User: The site on MLP-like protein 328 (MLP328) from Arabidopsis thaliana mixes strand backbone, nonpolar side chains and charges of both signs. How can a nanobody cover such a surface while satisfying the polar groups it takes away from water?

Target: MATSGTYVTEVPLKGSAEKHYKRWRSENHLFPDAIGHHIQGVTIHDGEWDSHGAIKIWNYTCDGKPEVFKERREIDDENMAVTFRGLEGHVMEQLKVYDVIFQFIQKSPDDIICKITMIWEKQNDDMPEPSNYMKFVKSLAADMDDHVLKA

Starting nanobody: AVQLQASGGGFVQPGGSLRLSCAASGFTFSDYAMGWFRQAPGKEREFVSAISWSGDSTYYADSVKGRFTISRDNSKNTVYLQMNSLRAEDTATYYCAAEEWITYSTPKEYDYWGQGTQVTVSS

Structure prediction before any mutation:
């Protein structure tokens, strides 16, 4: 019996939702310099840094293990949301569906929420749920916070 | 020690209303998402509703949308479930649970669980 699910959380951030959104939407090349202990590289496989439908490859470290991830992104400027749809990588050995949505919501002039939604389906019943990846993406959003304000 | 104490259950006729409460202690309540789940005898525990740590995001199972409302008061460390237009199918033990994030698919992945409160809807 295949198992699937959805995780949702909110990460409190500071500053401008628009600037945070731009970082995740268009400026992934800045991630290694900002949060290099998590993200060692991001490269374009297809499209541009700011294109809806672009395909990017991420090199990252999760739980001390280097991994690679290839995603196609969908851009929703009206809601300041970007979706990374999993195509290939270490996570796709565990999951046949892995989609992560980052939405940036301005709560007050200096307070933001990053709403993270993870939609997933296991490759088979023996695979673990992706709670470690959810903790990882939460930490990316939290740790990027200081570096958006500086940029 | 972590405790989640659910209360407010009871017997009610179809179309009636109940308000469930879940008082939390032993952890930082405002850091956690809260959920309500239910289990009828002989059935799997199922998702009912969930609310983010801030209270800004709420989610409902299709079977309860429009009838149930989840809310929280972080100053009282309490989550609530207002249940209106109750039906016989809503009869179950209702459990509150806490987790760092909202989960739809597996009620057993929540870190902490309450003991539950019985809701019985019958004519």
């Amino acid at each position: 019996m295949a198992t699937s699910g959805t995780y949702v959380t909110e990460v409190p951030l500071k500053g401008s939702a628009e600037k945070h959104y731009k970082r995740w939407r268009s400026e992934n090349h800045l991630f290694p310099d900002a949060i290099g202990h998590h993200i060692q590289g991001v490269t374009i496989h297809d499209g541009e840094w700011d294109s809806h439908g672009a395909i990017k490859i991420w090199n990252y470290t999760c739980d001390g293990k280097p991994e690679v991830f290839k995603e196609r992104r969908e851009i929703d400027d009206e809601n300041m949301a970007v979706t990374f749809r999993g195509l290939e990588g270490h996570v796709m050995e565990q999951l046949k569906v892995y989609d992560v949505i980052f939405q940036f919501i301005q709560k007050s002039p200096d307070d933001i929420i990053c709403k993270i939604t993870m939609i997933w389906e296991k490759q088979n019943d023996d695979m673990p749920e992706p709670s470690n990846y959810m903790k990882f993406v939460k930490s990316l959003a939290a740790d990027m916070d200081d570096h958006v304000l500086k940029a | 020690a972590v405790q989640l104490q659910a209360s407010g259950g009871g017997f009610v006729q179809p179309g009636g209303s109940l308000r469930l409460s879940c008082a939390a202690s032993g952890f930082t309540f405002s850091d956690y998402a809260m959920g309500w789940f239910r289990q009828a005898p002989g059935k799997e525990r199922e998702f009912v509703s969930a609310i983010s740590w801030s209270g800004d995001s709420t989610y409902y199972a299709d079977s309860v949308k429009g009838r149930f409302t989840i809310s929280r008061d972080n100053s009282k460390n309490t989550v609530y479930l207002q249940m209106n237009s109750l039906r016989a199918e809503d009869t179950a033990t209702y459990y509150c649970a806490a987790e760092e994030w909202i989960t739809y698919s597996t009620p057993k992945e929540y870190d902490y669980w309450g003991q539950g409160t019985q809701v019985t809807v019958s004519s």

Expert: We can compare each variant with its parent, the best design so far. Every structure and binding effect here is computed, not measured. Numbering runs sequentially along each chain, with no antibody scheme, and changes are always in the binder.

User: What do E99D and T106S in CDR3 do?

Expert: Predicted binding is about the same, so the parent stays. Neither acid at 99 has a lasting contact. T106 grazes target T3 and E129, while serine grazes T3 and S4. Binder S105 stops resting on target G5.

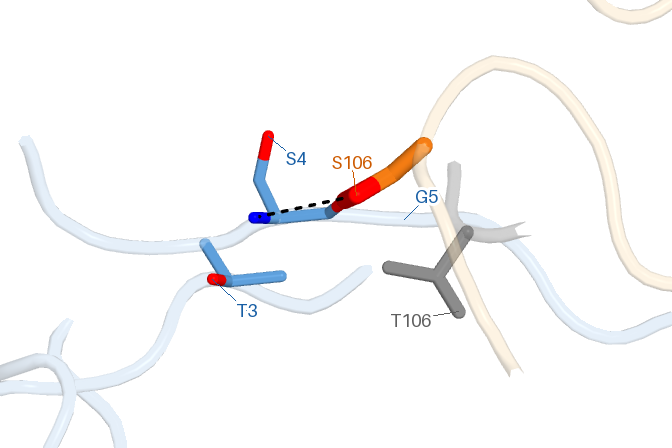
T106S near target T3, S4 and G5, with the old binder overlaid on the new pose, the old side chain gray, the new orange and the target blue. The close-ups each come from a single predicted structure, whose polar contacts are dashed; the description keeps to bonds found in a majority of the models.

User: And E99D with T106L?

Expert: The modelled interaction is essentially unchanged, and neither change is kept. Leucine only brushes target A2 and S4, apparently burying little of its nonpolar surface.

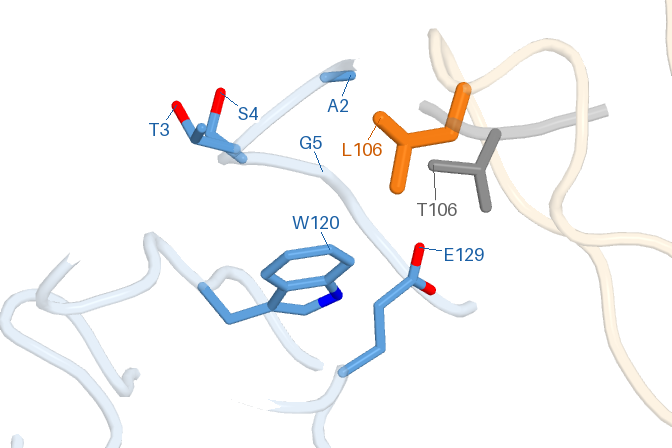
T106L with target A2, T3, S4, G5, W120 and E129.

User: What about E99D with K108L?

Expert: This variant matches the parent in silico and is set aside. Neither position engages the target steadily, before or after. Binder P107 gains packing on target A2, while binder Y59, W101 and S105 each lose some.

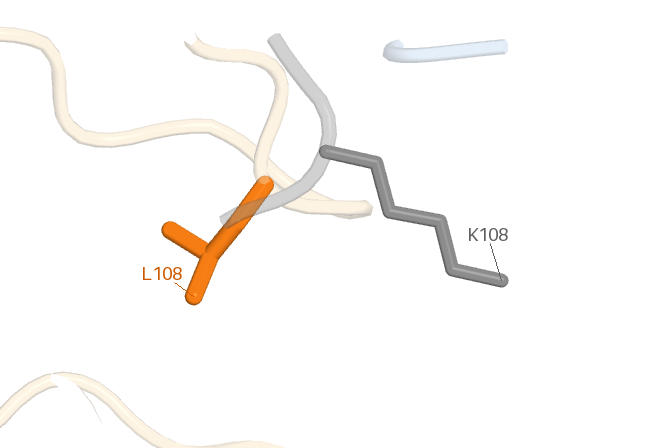
K108L in overlay, with no target residue close enough to draw.

User: What happens with E99D, W101Y and T106S?

Expert: Predicted binding is weaker, so the parent stays. The other two changes were neutral together, which points to W101Y. Tryptophan lies between target strand residues Y7 and T9 and helix residues S131, M134, K135 and K138. Tyrosine's smaller ring may not span that space, though the variant has no reliable pose to inspect.

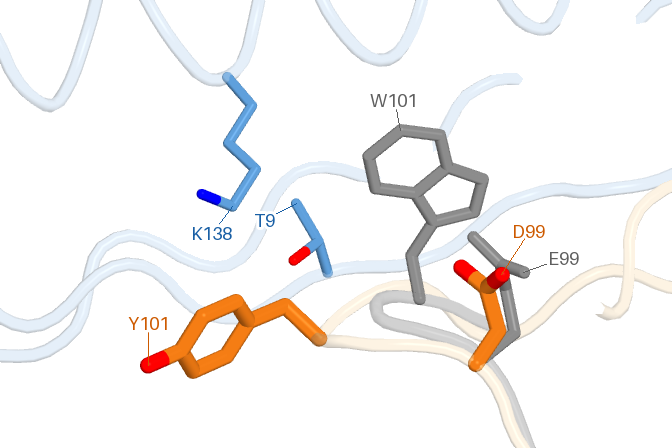
W101Y and E99D in overlay, with target T9 and K138.

User: And E99D with E109Q?

Expert: This is a better predicted binder and becomes the parent. Binder E109 presses against target E129, acid beside acid, whereas neutral glutamine only grazes it. Position 99 still has no lasting contact, so relief of repulsion is the likely explanation, at least in this version of the loop.

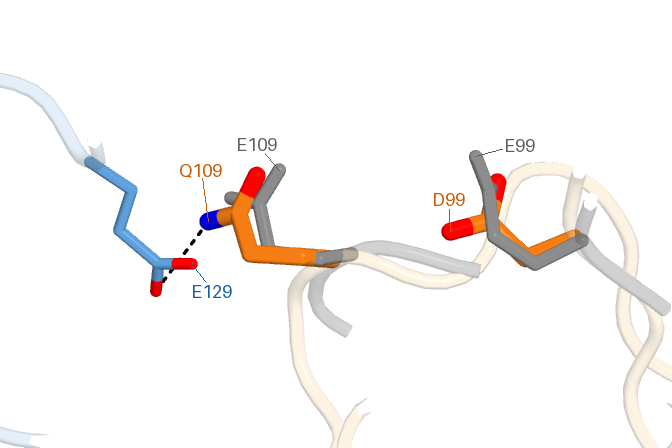
E109Q and E99D, with target E129.

User: What comes of T106S with K108D?

Expert: The modelled interaction gets stronger, and both are carried forward. Both old side chains merely brush target E129. Now S106 hydrogen-bonds to it, although D108 brings a like charge close.

The pose also shifts. Binder W101 and T103 gain backbone hydrogen bonds to target T9 and V8, and binder I102 meets target M134. Binder Y59 loses its bond to target K115, and W101 its packing on target Y7 and T9. The new bonds may outweigh these costs, but neither change can be credited alone.

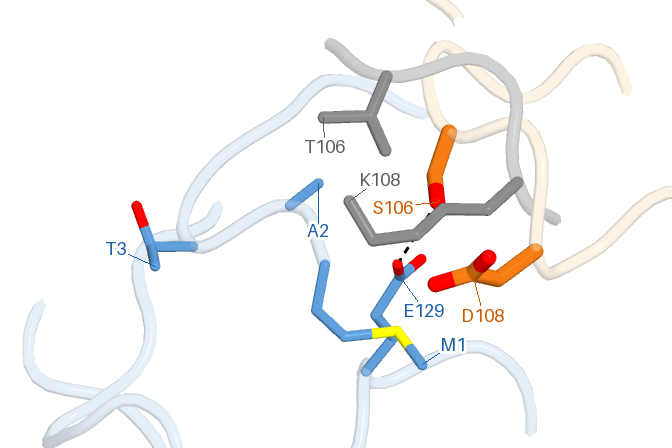
T106S and K108D, with target M1, A2, T3 and E129.

User: How about Y104L, S105G and Q109E?

Expert: By the model, this variant is about as likely to bind, so the parent stays. Y104 lies against target Y7 and S131. In a shifted pose, leucine instead rests on target T6 and takes over the backbone pairing that binder S105 made there, while G105 only skims target A2 and S4. The change at 109 trades hydrogen bonds to target E129 and S131 for a like charge beside E129. Binder Y59 and W101 recover their earlier contacts, which may compensate.

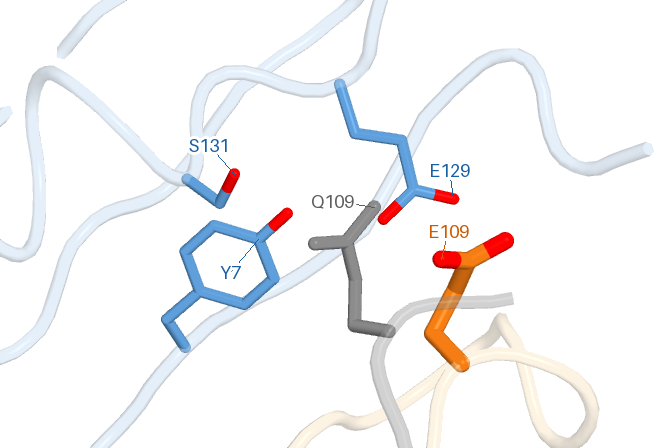
Q109E with target Y7, E129 and S131.

User: What if Y104L comes with S57T in CDR2?

Expert: That pair underperforms in silico and is dropped. Threonine keeps serine's hydrogen bond to target E10, and position 104 again moves from target Y7 and S131 to T6. As the pose shifts, binder T103 loses its backbone pairing with target V8, but other contacts form, so the cause is unclear.

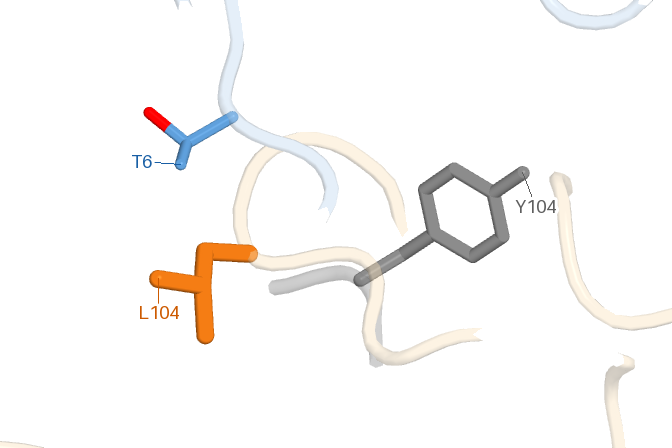
Y104L in overlay, with target T6.

User: And S57T, T103R and Y104L together?

Expert: Predicted binding is stronger, making this the parent. Only T103R distinguishes it from the previous variant, so arginine earns the credit in this setting. The old T103 bonds to the backbone of target V8. Arginine lies along target Y7, forms a salt bridge with E129 and hydrogen-bonds to S131. Its long stem and positive tip seem well suited to an aromatic ring beside an acid. Binder T57 still bonds to target E10, and L104 pairs with target T6.

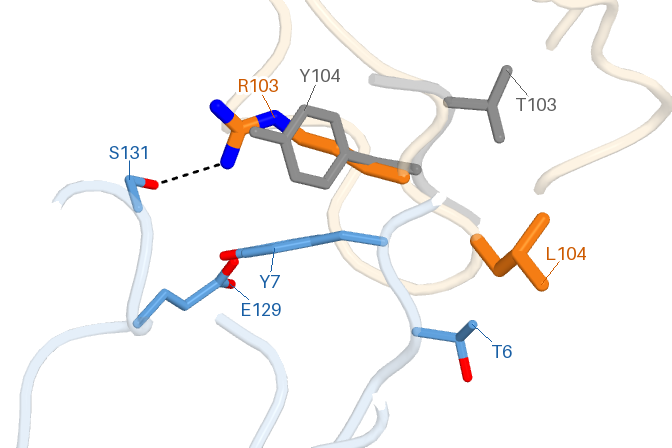
T103R and Y104L in overlay, with target T6, Y7, E129 and S131.

User: What do S54K, D56L, W101N and R103S do?

Expert: They give a far poorer predicted binder, which is discarded. No dependable pose emerges. In the parent, S54 bonds to target E10, D56 and R103 form salt bridges with target K107 and E129, and W101 spans strand and helix. Replacing them all probably removes too much support, but the blame cannot be divided.

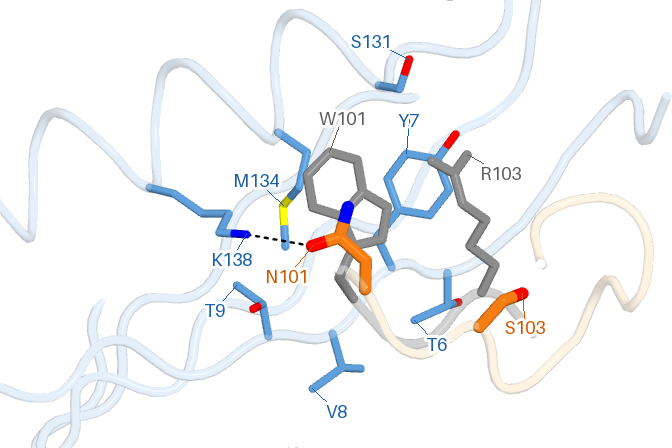
W101N and R103S, with target T6, Y7, V8, T9, S131, M134 and K138.

User: What about D31E, A98R, S105G and Q109E?

Expert: This variant outperforms the parent in silico and replaces it. Positions 31 and 98 have no lasting contacts, and 105 only skims the target either way. Like glutamine, E109 rests on target E129, now adding a like charge and packing on target M1. Binder D108 no longer sits near that acid. These contacts do not clearly explain the gain.

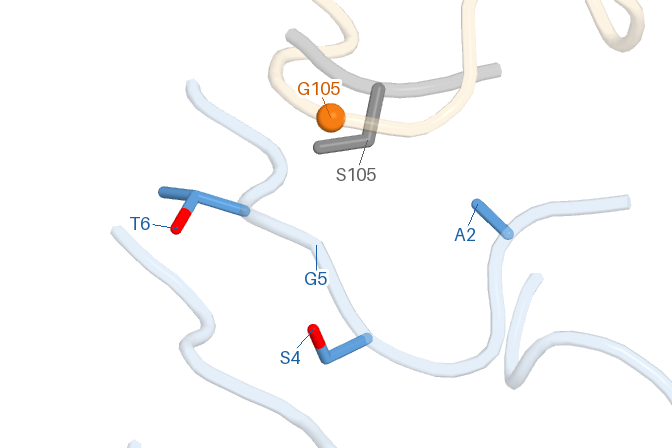
S105G with target A2, S4, G5 and T6.

User: And S30D, G55D, R98A, P107F and E109Q?

Expert: The modelled interaction gets slightly stronger, and all are kept. Only 109 contacts the target, where glutamine gives up packing on M1 and E129 but removes the like charge. Elsewhere, binder W53 adds a hydrogen bond to target E10, and binder D56 settles against target I113. Any of these could contribute.

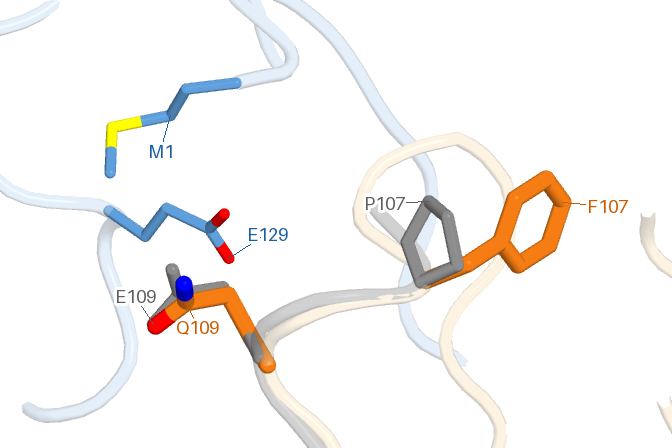
E109Q and P107F, with target M1 and E129.

User: What happens with S106I and Q109E?

Expert: By the model, this variant is far less likely to bind, so the parent stays. S106 sits against target W120 and hydrogen-bonds to E129. Isoleucine, lacking a hydroxyl, loses both contacts and rests on target A2, while E109 again crowds target E129. Because Q109E has appeared in neutral and improved variants, losing serine, or the combination, is the likelier cause.

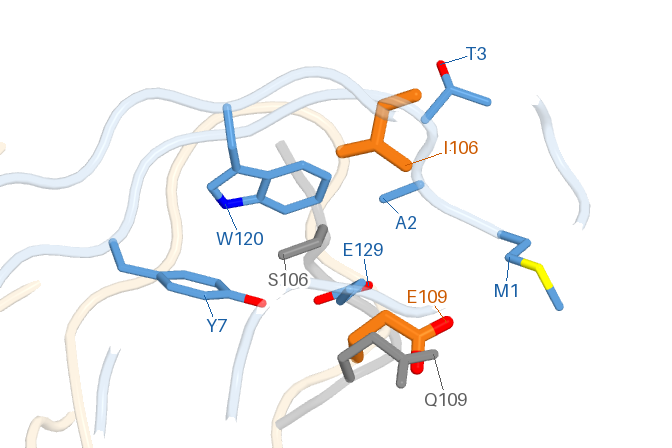
S106I and Q109E, with target M1, A2, T3, Y7, W120 and E129.

User: How do F107Y and D111E fare?

Expert: Predicted binding is slightly stronger, and both are kept. Neither position touches the target steadily, before or after, so the contacts offer no explanation.

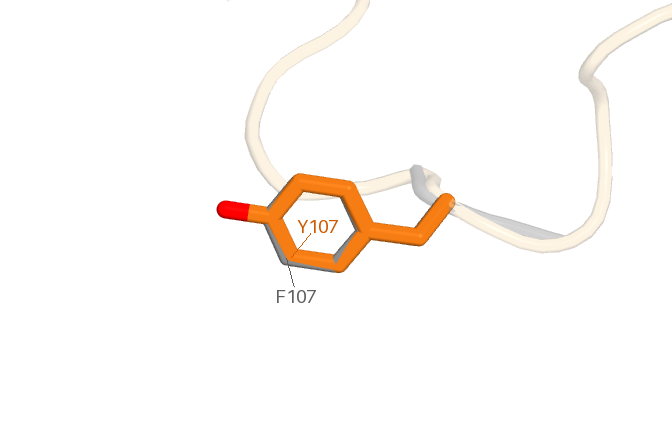
F107Y, with no target residue close enough to draw.

User: Which design is best overall?

Expert: That last variant, a far better predicted binder than the start: AVQLQASGGGFVQPGGSLRLSCAASGFTFDEYAMGWFRQAPGKEREFVSAISWSDDTTYYADSVKGRFTISRDNSKNTVYLQMNSLRAEDTATYYCAADEWIRLGSYDQYEYWGQGTQVTVSS

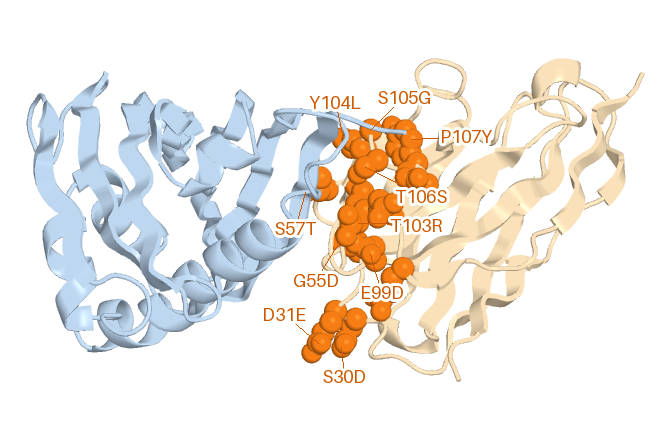
The final complex, with the target pale blue, the binder pale orange and side chains that differ from the start as orange spheres.

User: So what does this target want from a binder?

Expert: In CDR2, the predictions favor designs with small hydroxyl side chains at 52, 54 and 57, joining W53 around target E10. Binder D56 pairs with target K107, and Y59 covers target V8, though none of these is tested alone.

In CDR3, they favor tryptophan at 101 across strand and helix, with I102 and L104 pairing their backbones with target V8 and T6. Target E129 is best met by arginine at 103 and serine at 106. Glutamine is a reasonable choice at 109, although acids there and at 108 are sometimes tolerated.

The predictions argue against shrinking W101, stripping several anchoring side chains at once, or combining a bulky nonpolar residue at 106 with an acid at 109.